The target is uL23, a bacterial protein of the large ribosomal subunit. The site considered here brings together residues near its N-terminus, the end of a helix with the loop that follows, and its C-terminal tail. The binder is a nanobody, numbered sequentially along the chain shown rather than by an antibody convention.

Target sequence: MISSYDIVRTLLRTEKGTHIEPERKYLFQVSKAANKVQIKKAVEEIYSVKVQDVNTGILPGKQKRVRQEYGYTPDWKKAIVTLKEGFKIDVT

Starting nanobody: QVQLQESGGGLVQAGGSLRLSCAASGSSVSTNNVTWYRQAPGKQREWVATMFSTGRLKYASSVEGRFTLSRDNAKNTVYLQMNSLKPEDTAVYYCNLVETGTQYWGQGTQVTVSS

The predicted pose of the binder on its target:
């Protein structure tokens, strides 16, 4: 059984991720194999919050330059997690 | 204000043991999740083990059976007993405390395992 920490990998503090935080929405990188129920449980357990909703999607890898050549990072799964009113996630 | 201080790191030979401590102030280790992470140079931070507020323990597969969490509520301290250490366990170990969505981090303690 994979743990909550294998499911929820990173809270993404990109432009998109930080833009939606006032609406209690947080952007996470998650395991490609994880479903919405697993993601909800993982976020609630890790951050001690209550989740209202989870929306997922797959983002394509990005082109990167390595030694004057180009390659691509792997595709990854994102989750936009909406917290119930009164909850927030802060990184200090 | 919440502060975390790790200690107990050092240099040890492969197969050896160390006990790390995470002493907290301003928040309780008995009512919040306390997690150990580690980060080797040039690598992303990796989850190691969590003591949940309920008392439930979880370990990363790479350390399960070798590392053991415990805590001393009177000292407000969580311990990570690390046995059968391997060179790949070499990293800075960070303590993390989560208090209802808010994360707090210590400064880290270096663990170096020589072959």
């Amino acid at each position: 059984m994979i743990s909550s920490y294998d499911i929820v990998r990173t809270l993404l503090r990109t432009e998109k991720g930080t833009h939606i935080e006032p609406e209690r929405k947080y952007l996470f990188q998650v395991s490609k194999a994880a479903n919405k129920v697993q993601i909800k449980k993982a976020v609630e357990e890790i951050y001690s919050v209550k989740v209202q909703d989870v929306n997922t999607g797959i983002l394509p890898g990005k082109q990167k330059r390595v030694r004057q050549e180009y390659g691509y990072t792997p595709d990854w799964k994102k989750a936009i997690v909406t917290l119930k009113e009164g909850f927030k996630i802060d990184v200090t | 204000q919440v502060q975390l201080q790790e200690s107990g790191g050092g240099l040890v030979q492969a197969g050896g043991s160390l006990r790390l401590s995470c002493a907290a102030s301003g928040s309780s280790v008995s009512t919040n999740n306390v997690t150990w992470y580690r980060q080797a140079p040039g690598k992303q931070r990796e989850w190691v083990a969590t003591m949940f507020s309920t008392g439930r323990l979880k370990y990363a597969s790479s350390v399960e059976g070798r590392f053991t969490l415990s805590r001393d509520n009177a000292k407000n301290t969580v311990y990570l007993q690390m046995n059968s250490l391997k060179p790949e366990d070499t990293a800075v170990y960070y303590c993390n405390l989560v208090e209802t969505g808010t994360q707090y981090w210590g400064q880290g303690t270096q663990v170096t395992v020589s072959s």

All structures here are models, and every effect on binding is predicted from them rather than measured.

In the starting complex, binder residues T35, W47 and T50 gather around target Y5. Binder N33, F52 and R56 meet the helix end near target E45, while CDR3 runs past target Y47 and along the tail at D90. Each variant is compared with the parent sequence, meaning the best design up to that point.

## Variant 1: Q103V

Q103V, in CDR3, is expected to be a much stronger binder. The original glutamine rests against target Y47 and pairs its backbone with that of target D90. Valine preserves these interactions, adds nonpolar contact with target V91 and extends the backbone hydrogen bonding to target T92. The neighboring binder residue Y104 also settles against T92.

Valine is β-branched and prefers an extended backbone, so it plausibly helps CDR3 pair with the tail like a strand in a sheet, while offering a compact hydrophobic surface to Y47 and V91. The mutation enters the parent sequence.

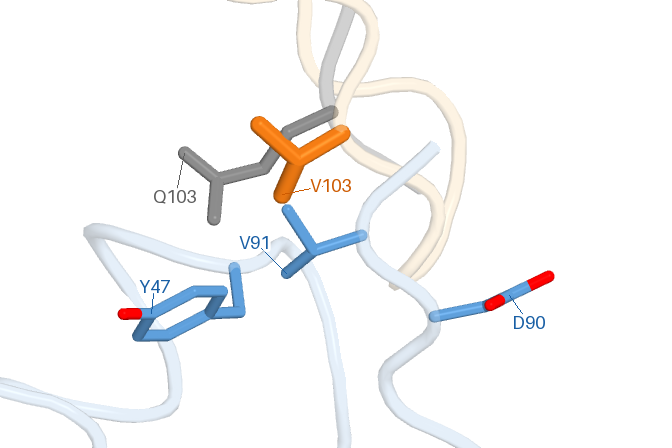
Q103V with target Y47, D90 and V91, showing the old side chain in gray, the new one in orange and the target's residues in blue. Each close-up shows one of several predicted models, with close polar atoms joined by dashes; only those that persist from model to model count as bonds in the text.

## Variant 2: F52L

Predicted affinity rises with F52L in CDR2. Phenylalanine lies against target Y5 and E45, whereas leucine touches only E45. The hydrogen bonds from binder T35 and T50 to Y5 also disappear, along with the salt bridge between binder R56 and E45.

These losses do not explain the gain. A smaller, more flexible hydrophobic side chain may simply sit more comfortably against the helix. L52 is carried forward.

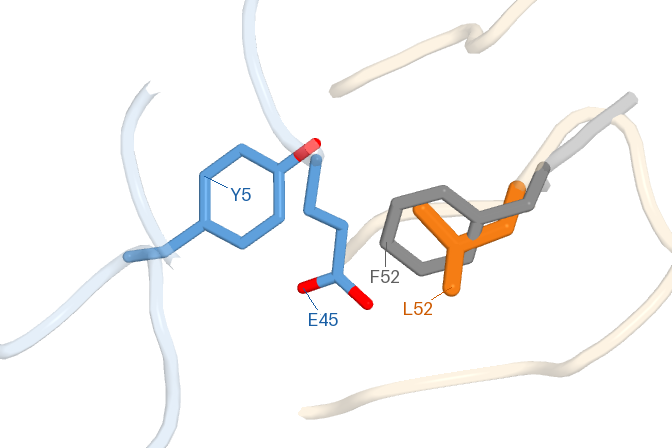
F52L beside target Y5 and E45.

## Variant 3: K58D

The CDR2 charge reversal K58D is favored by the calculation. Lysine forms a salt bridge with target E45. Aspartate gives this up, and even brings a like charge near E45, but it lies against target S3 and hydrogen-bonds to it. Meanwhile, binder R56 recovers its salt bridge with E45, and binder T35 its hydrogen bond to target Y5.

One interpretation is that K58 and R56 compete for the same glutamate, so that removing the lysine relieves a crowding of positive charge. The parent sequence now contains Q103V+F52L+K58D.

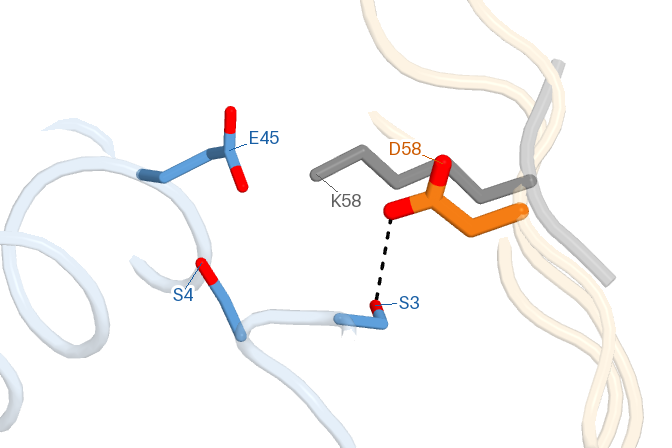
K58D with target S3, S4 and E45.

## Variant 4: L52R

L52R brings a large predicted loss. Arginine turns the leucine's packing contact with target E45 into a salt bridge, but binder R56 loses its own bridge to that residue. Binder N33 also loses its hydrogen bond to the backbone of target I46, and binder D58 its bond to target S3.

The new ion pair seems to replace an existing one while disturbing the neighbors. A nearby acidic residue is therefore not reason enough to add a positive charge. Leucine stays.

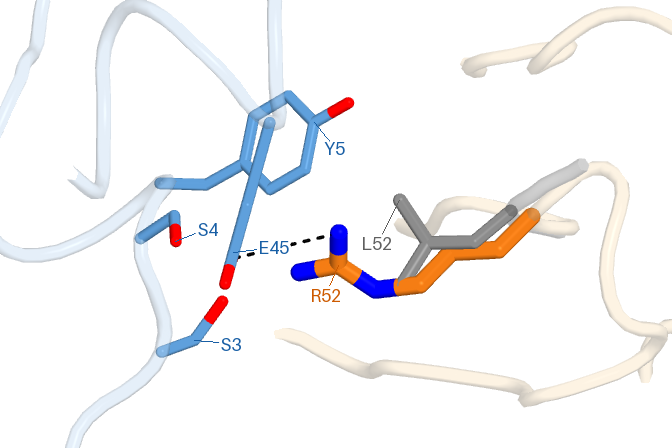
L52R with target S3, S4, Y5 and E45.

## Variant 5: G101T

With G101T in CDR3, predicted affinity falls sharply. The parent's glycine makes backbone hydrogen bonds with target Y47 and D90, linking the helix end to the tail. The threonine variant cannot be placed reliably on the target, so its contacts are unknown.

Glycine permits close approach and backbone angles that other residues adopt with difficulty, and a branched side chain could interfere with either. The mutation is dropped.

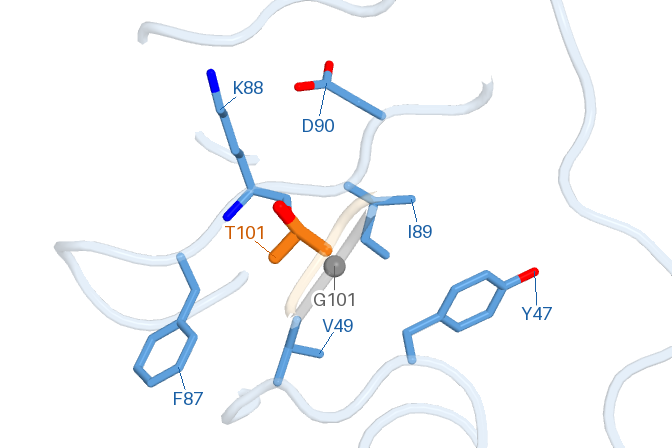
G101T, laid onto the earlier design's pose, with target Y47, V49, F87, K88, I89 and D90.

## Variant 6: N33S

The CDR1 variant N33S ranks far lower than the parent sequence. Asparagine hydrogen-bonds to the backbone of target E45 and I46, while serine only grazes E45. Binder W47 also loses contact with target S3.

The end of a helix exposes carbonyl groups that an asparagine amide is well suited to satisfy. Serine is polar too, but is probably too short to do the same job. N33 is retained.

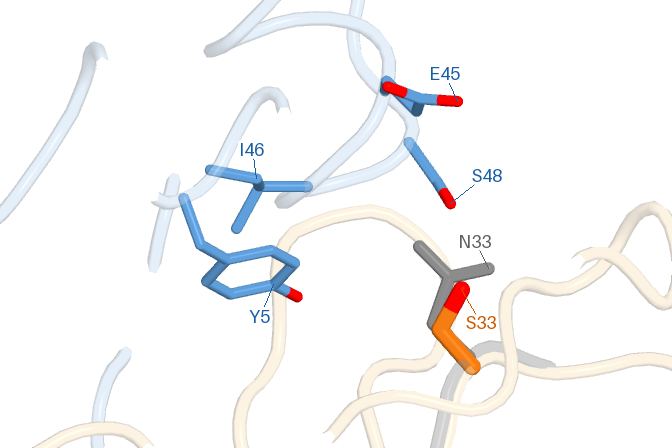
N33S with target Y5, E45, I46 and S48.

## Variant 7: D58I

D58I leaves predicted affinity essentially unchanged. Aspartate's hydrogen bond to target S3 and its unfavorable proximity to target E45 give way to isoleucine's contact with target Y5. The salt bridge from binder R56 to E45 is lost.

Added hydrophobic contact and relief of repulsion may roughly offset the missing polar interactions. With no advantage to the change, D58 remains.

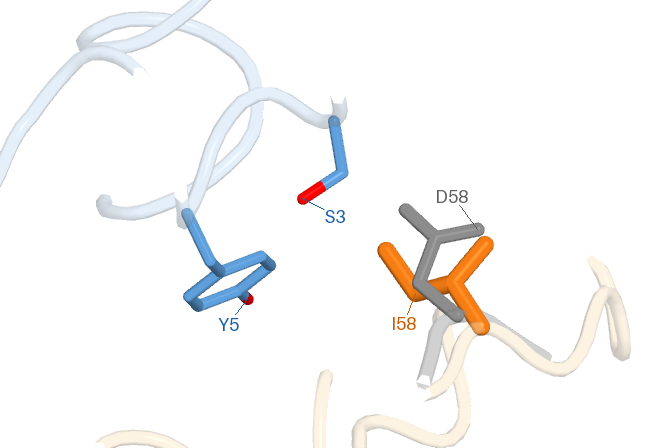
D58I beside target S3 and Y5.

## Variant 8: T102I

The calculation is indifferent to T102I in CDR3. Threonine and isoleucine both make only marginal contact with target D90 and T92. Although this position lies between residues that bond to the tail, its side chain appears to contribute little, and both choices are β-branched. Threonine is kept.

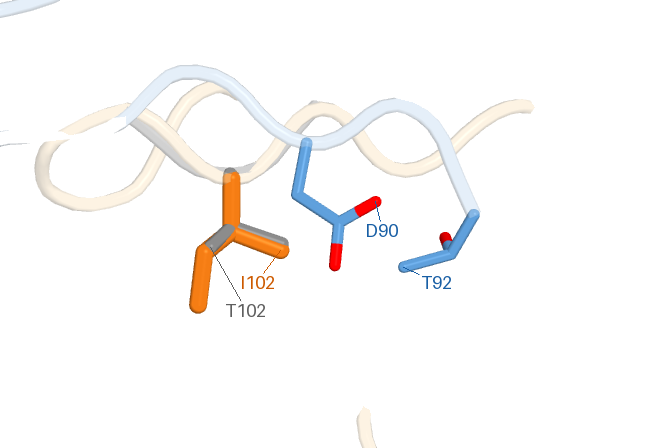
T102I beside target D90 and T92.

## Variant 9: D58L

D58L ranks about level with the parent sequence. Like isoleucine, leucine leans on target Y5 in place of aspartate's contact with target S3, and the bridge between binder R56 and target E45 is again absent.

Since an acidic residue and these hydrophobic ones fare alike, the earlier predicted gain may owe more to removing lysine than to any special property of aspartate. The parent sequence is unchanged.

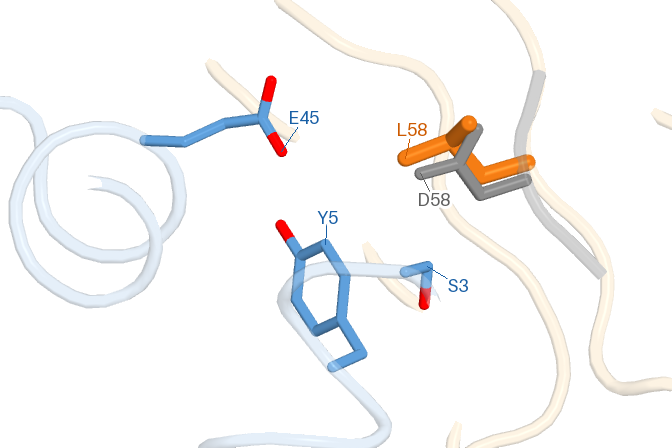
D58L with target S3, Y5 and E45.

## Variant 10: T50L

T50L, in CDR2, is expected to be a much weaker binder. Both side chains contact target Y5. In the variant, binder D58 loses its hydrogen bond to target S3, while binder T100 gains contact with target F87.

These small changes do not readily account for the size of the predicted loss. Leucine may be too bulky for the space beside Y5, which binder T35 and W47 also occupy. T50 stays.

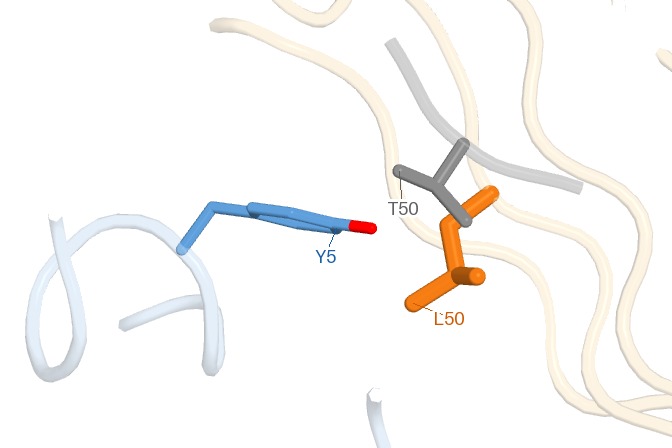
T50L beside target Y5.

## Variant 11: S28T

S28T in CDR1 produces no appreciable predicted gain or loss. Neither residue makes persistent contact with the target, so the extra methyl group presumably has nothing to engage. Serine is retained.

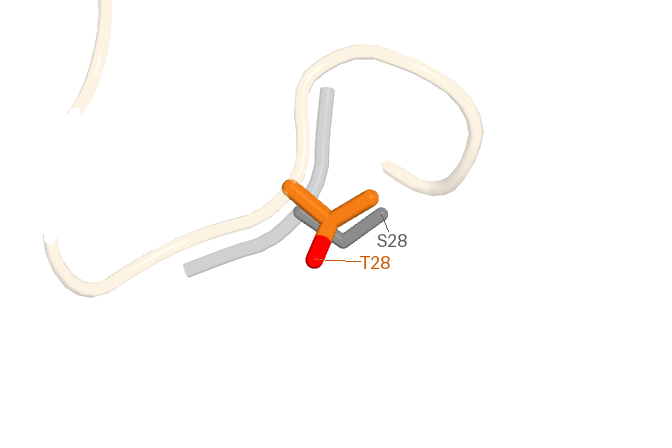
S28T, with no target residue close enough to be drawn.

## Variant 12: V98E

The CDR3 mutation V98E is strongly disfavored by the calculation. Valine sits against target Y47, which binder V103 also contacts. With glutamate, the modelling yields no dependable arrangement of the complex.

A likely reason is that a carboxylate must shed water to enter this nonpolar contact and receives little in return. The mutation is not kept.

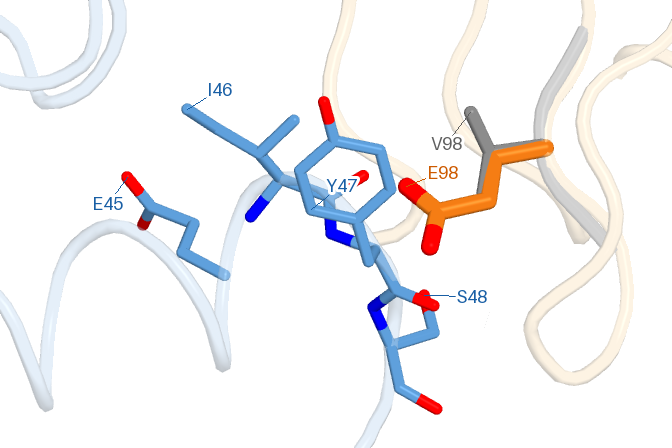
V98E, laid onto the earlier design's pose, with target E45, I46, Y47 and S48.

## Variant 13: T35K

Predicted affinity drops steeply with T35K in CDR1. Threonine both touches target Y5 and hydrogen-bonds to it, combining a small nonpolar surface with a hydroxyl group. The lysine variant's position on the target is too uncertain for contacts to be assigned.

A long, charged side chain probably fits poorly in this close-set cluster. T35 remains.

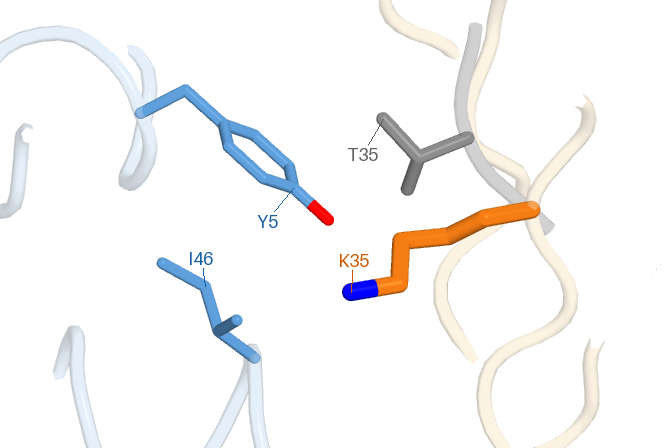
T35K with target Y5 and I46.

## Variant 14: T100M

T100M in CDR3 ranks much the same as the parent sequence. Threonine only brushes target Y47, S48 and K88, and methionine does no more. Its extra length apparently finds no pocket to fill, and the mutation is set aside.

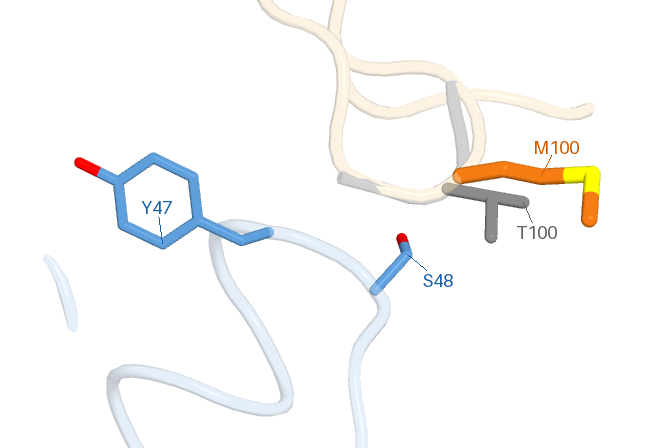
T100M beside target Y47 and S48.

## Variant 15: G101S

A large predicted loss follows G101S. Serine preserves glycine's backbone hydrogen bonds with target Y47 and D90 and adds a bond to the backbone of target K88. Binder T102 also gains contact with D90.

The contacts alone would suggest the opposite result. Together with G101T, this points to a need for glycine itself, perhaps because even a small side chain crowds the site or strains the loop. G101 is retained.

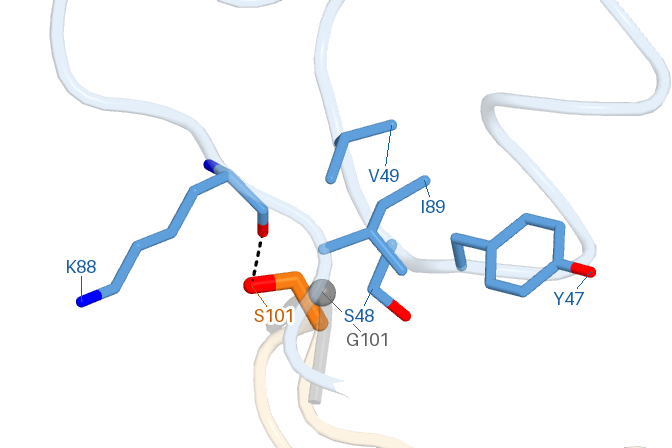
G101S with target Y47, S48, V49, K88 and I89.

## Variant 16: T100Y

Predicted affinity holds steady with T100Y. Like threonine, tyrosine stays at the fringe of target Y47, S48 and K88. The similar results for threonine, methionine and tyrosine suggest a largely exposed position. T100 is kept.

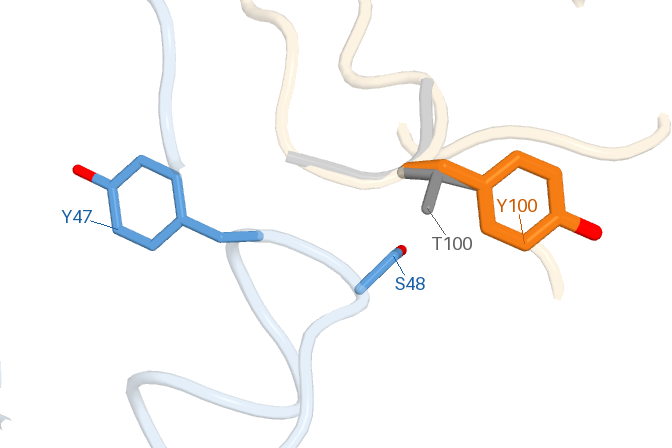
T100Y beside target Y47 and S48.

## The resulting design

The best design overall is Q103V+F52L+K58D. It is expected to be a much stronger binder than the starting nanobody, and its interface is modelled with confidence.

Final sequence: QVQLQESGGGLVQAGGSLRLSCAASGSSVSTNNVTWYRQAPGKQREWVATMLSTGRLDYASSVEGRFTLSRDNAKNTVYLQMNSLKPEDTAVYYCNLVETGTVYWGQGTQVTVSS

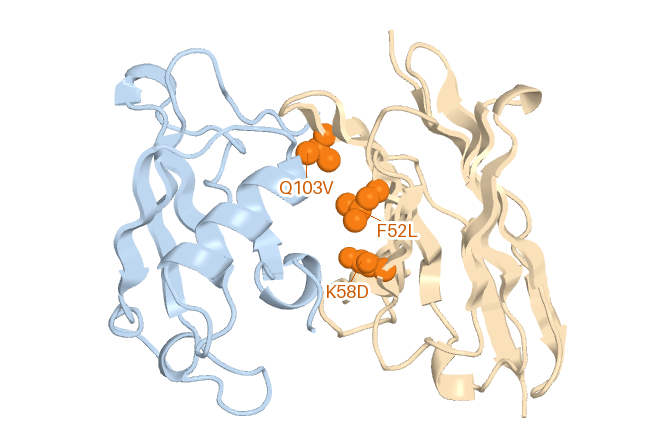
The whole final complex, with the target in pale blue, the binder in pale orange and the side chains that differ from the start as orange spheres.

## What the predictions favor

Along the target's tail, the predictions favor a CDR3 that pairs backbone to backbone with D90 and T92. Binder position 101 calls for glycine, while valines at 98 and 103 supply compact nonpolar contact with target Y47, the latter also reaching V91.

Around target Y5, the preferred arrangement is small threonines at binder positions 35 and 50, alongside W47. At the helix end, it is asparagine at binder position 33 to reach the backbone of target E45 and I46, and leucine at 52, with R56 supplying the salt bridge. Binder position 58 accepts aspartate, isoleucine or leucine, while the substitutions tried at 28, 100 and 102 make little difference.

The calculations argue against adding a side chain at binder position 101, shortening N33, enlarging T35 or T50, putting an acidic residue against target Y47, and crowding more positive charge around target E45. An added hydrogen bond or salt bridge is no guarantee of a predicted gain when the side chain that makes it suits its surroundings poorly.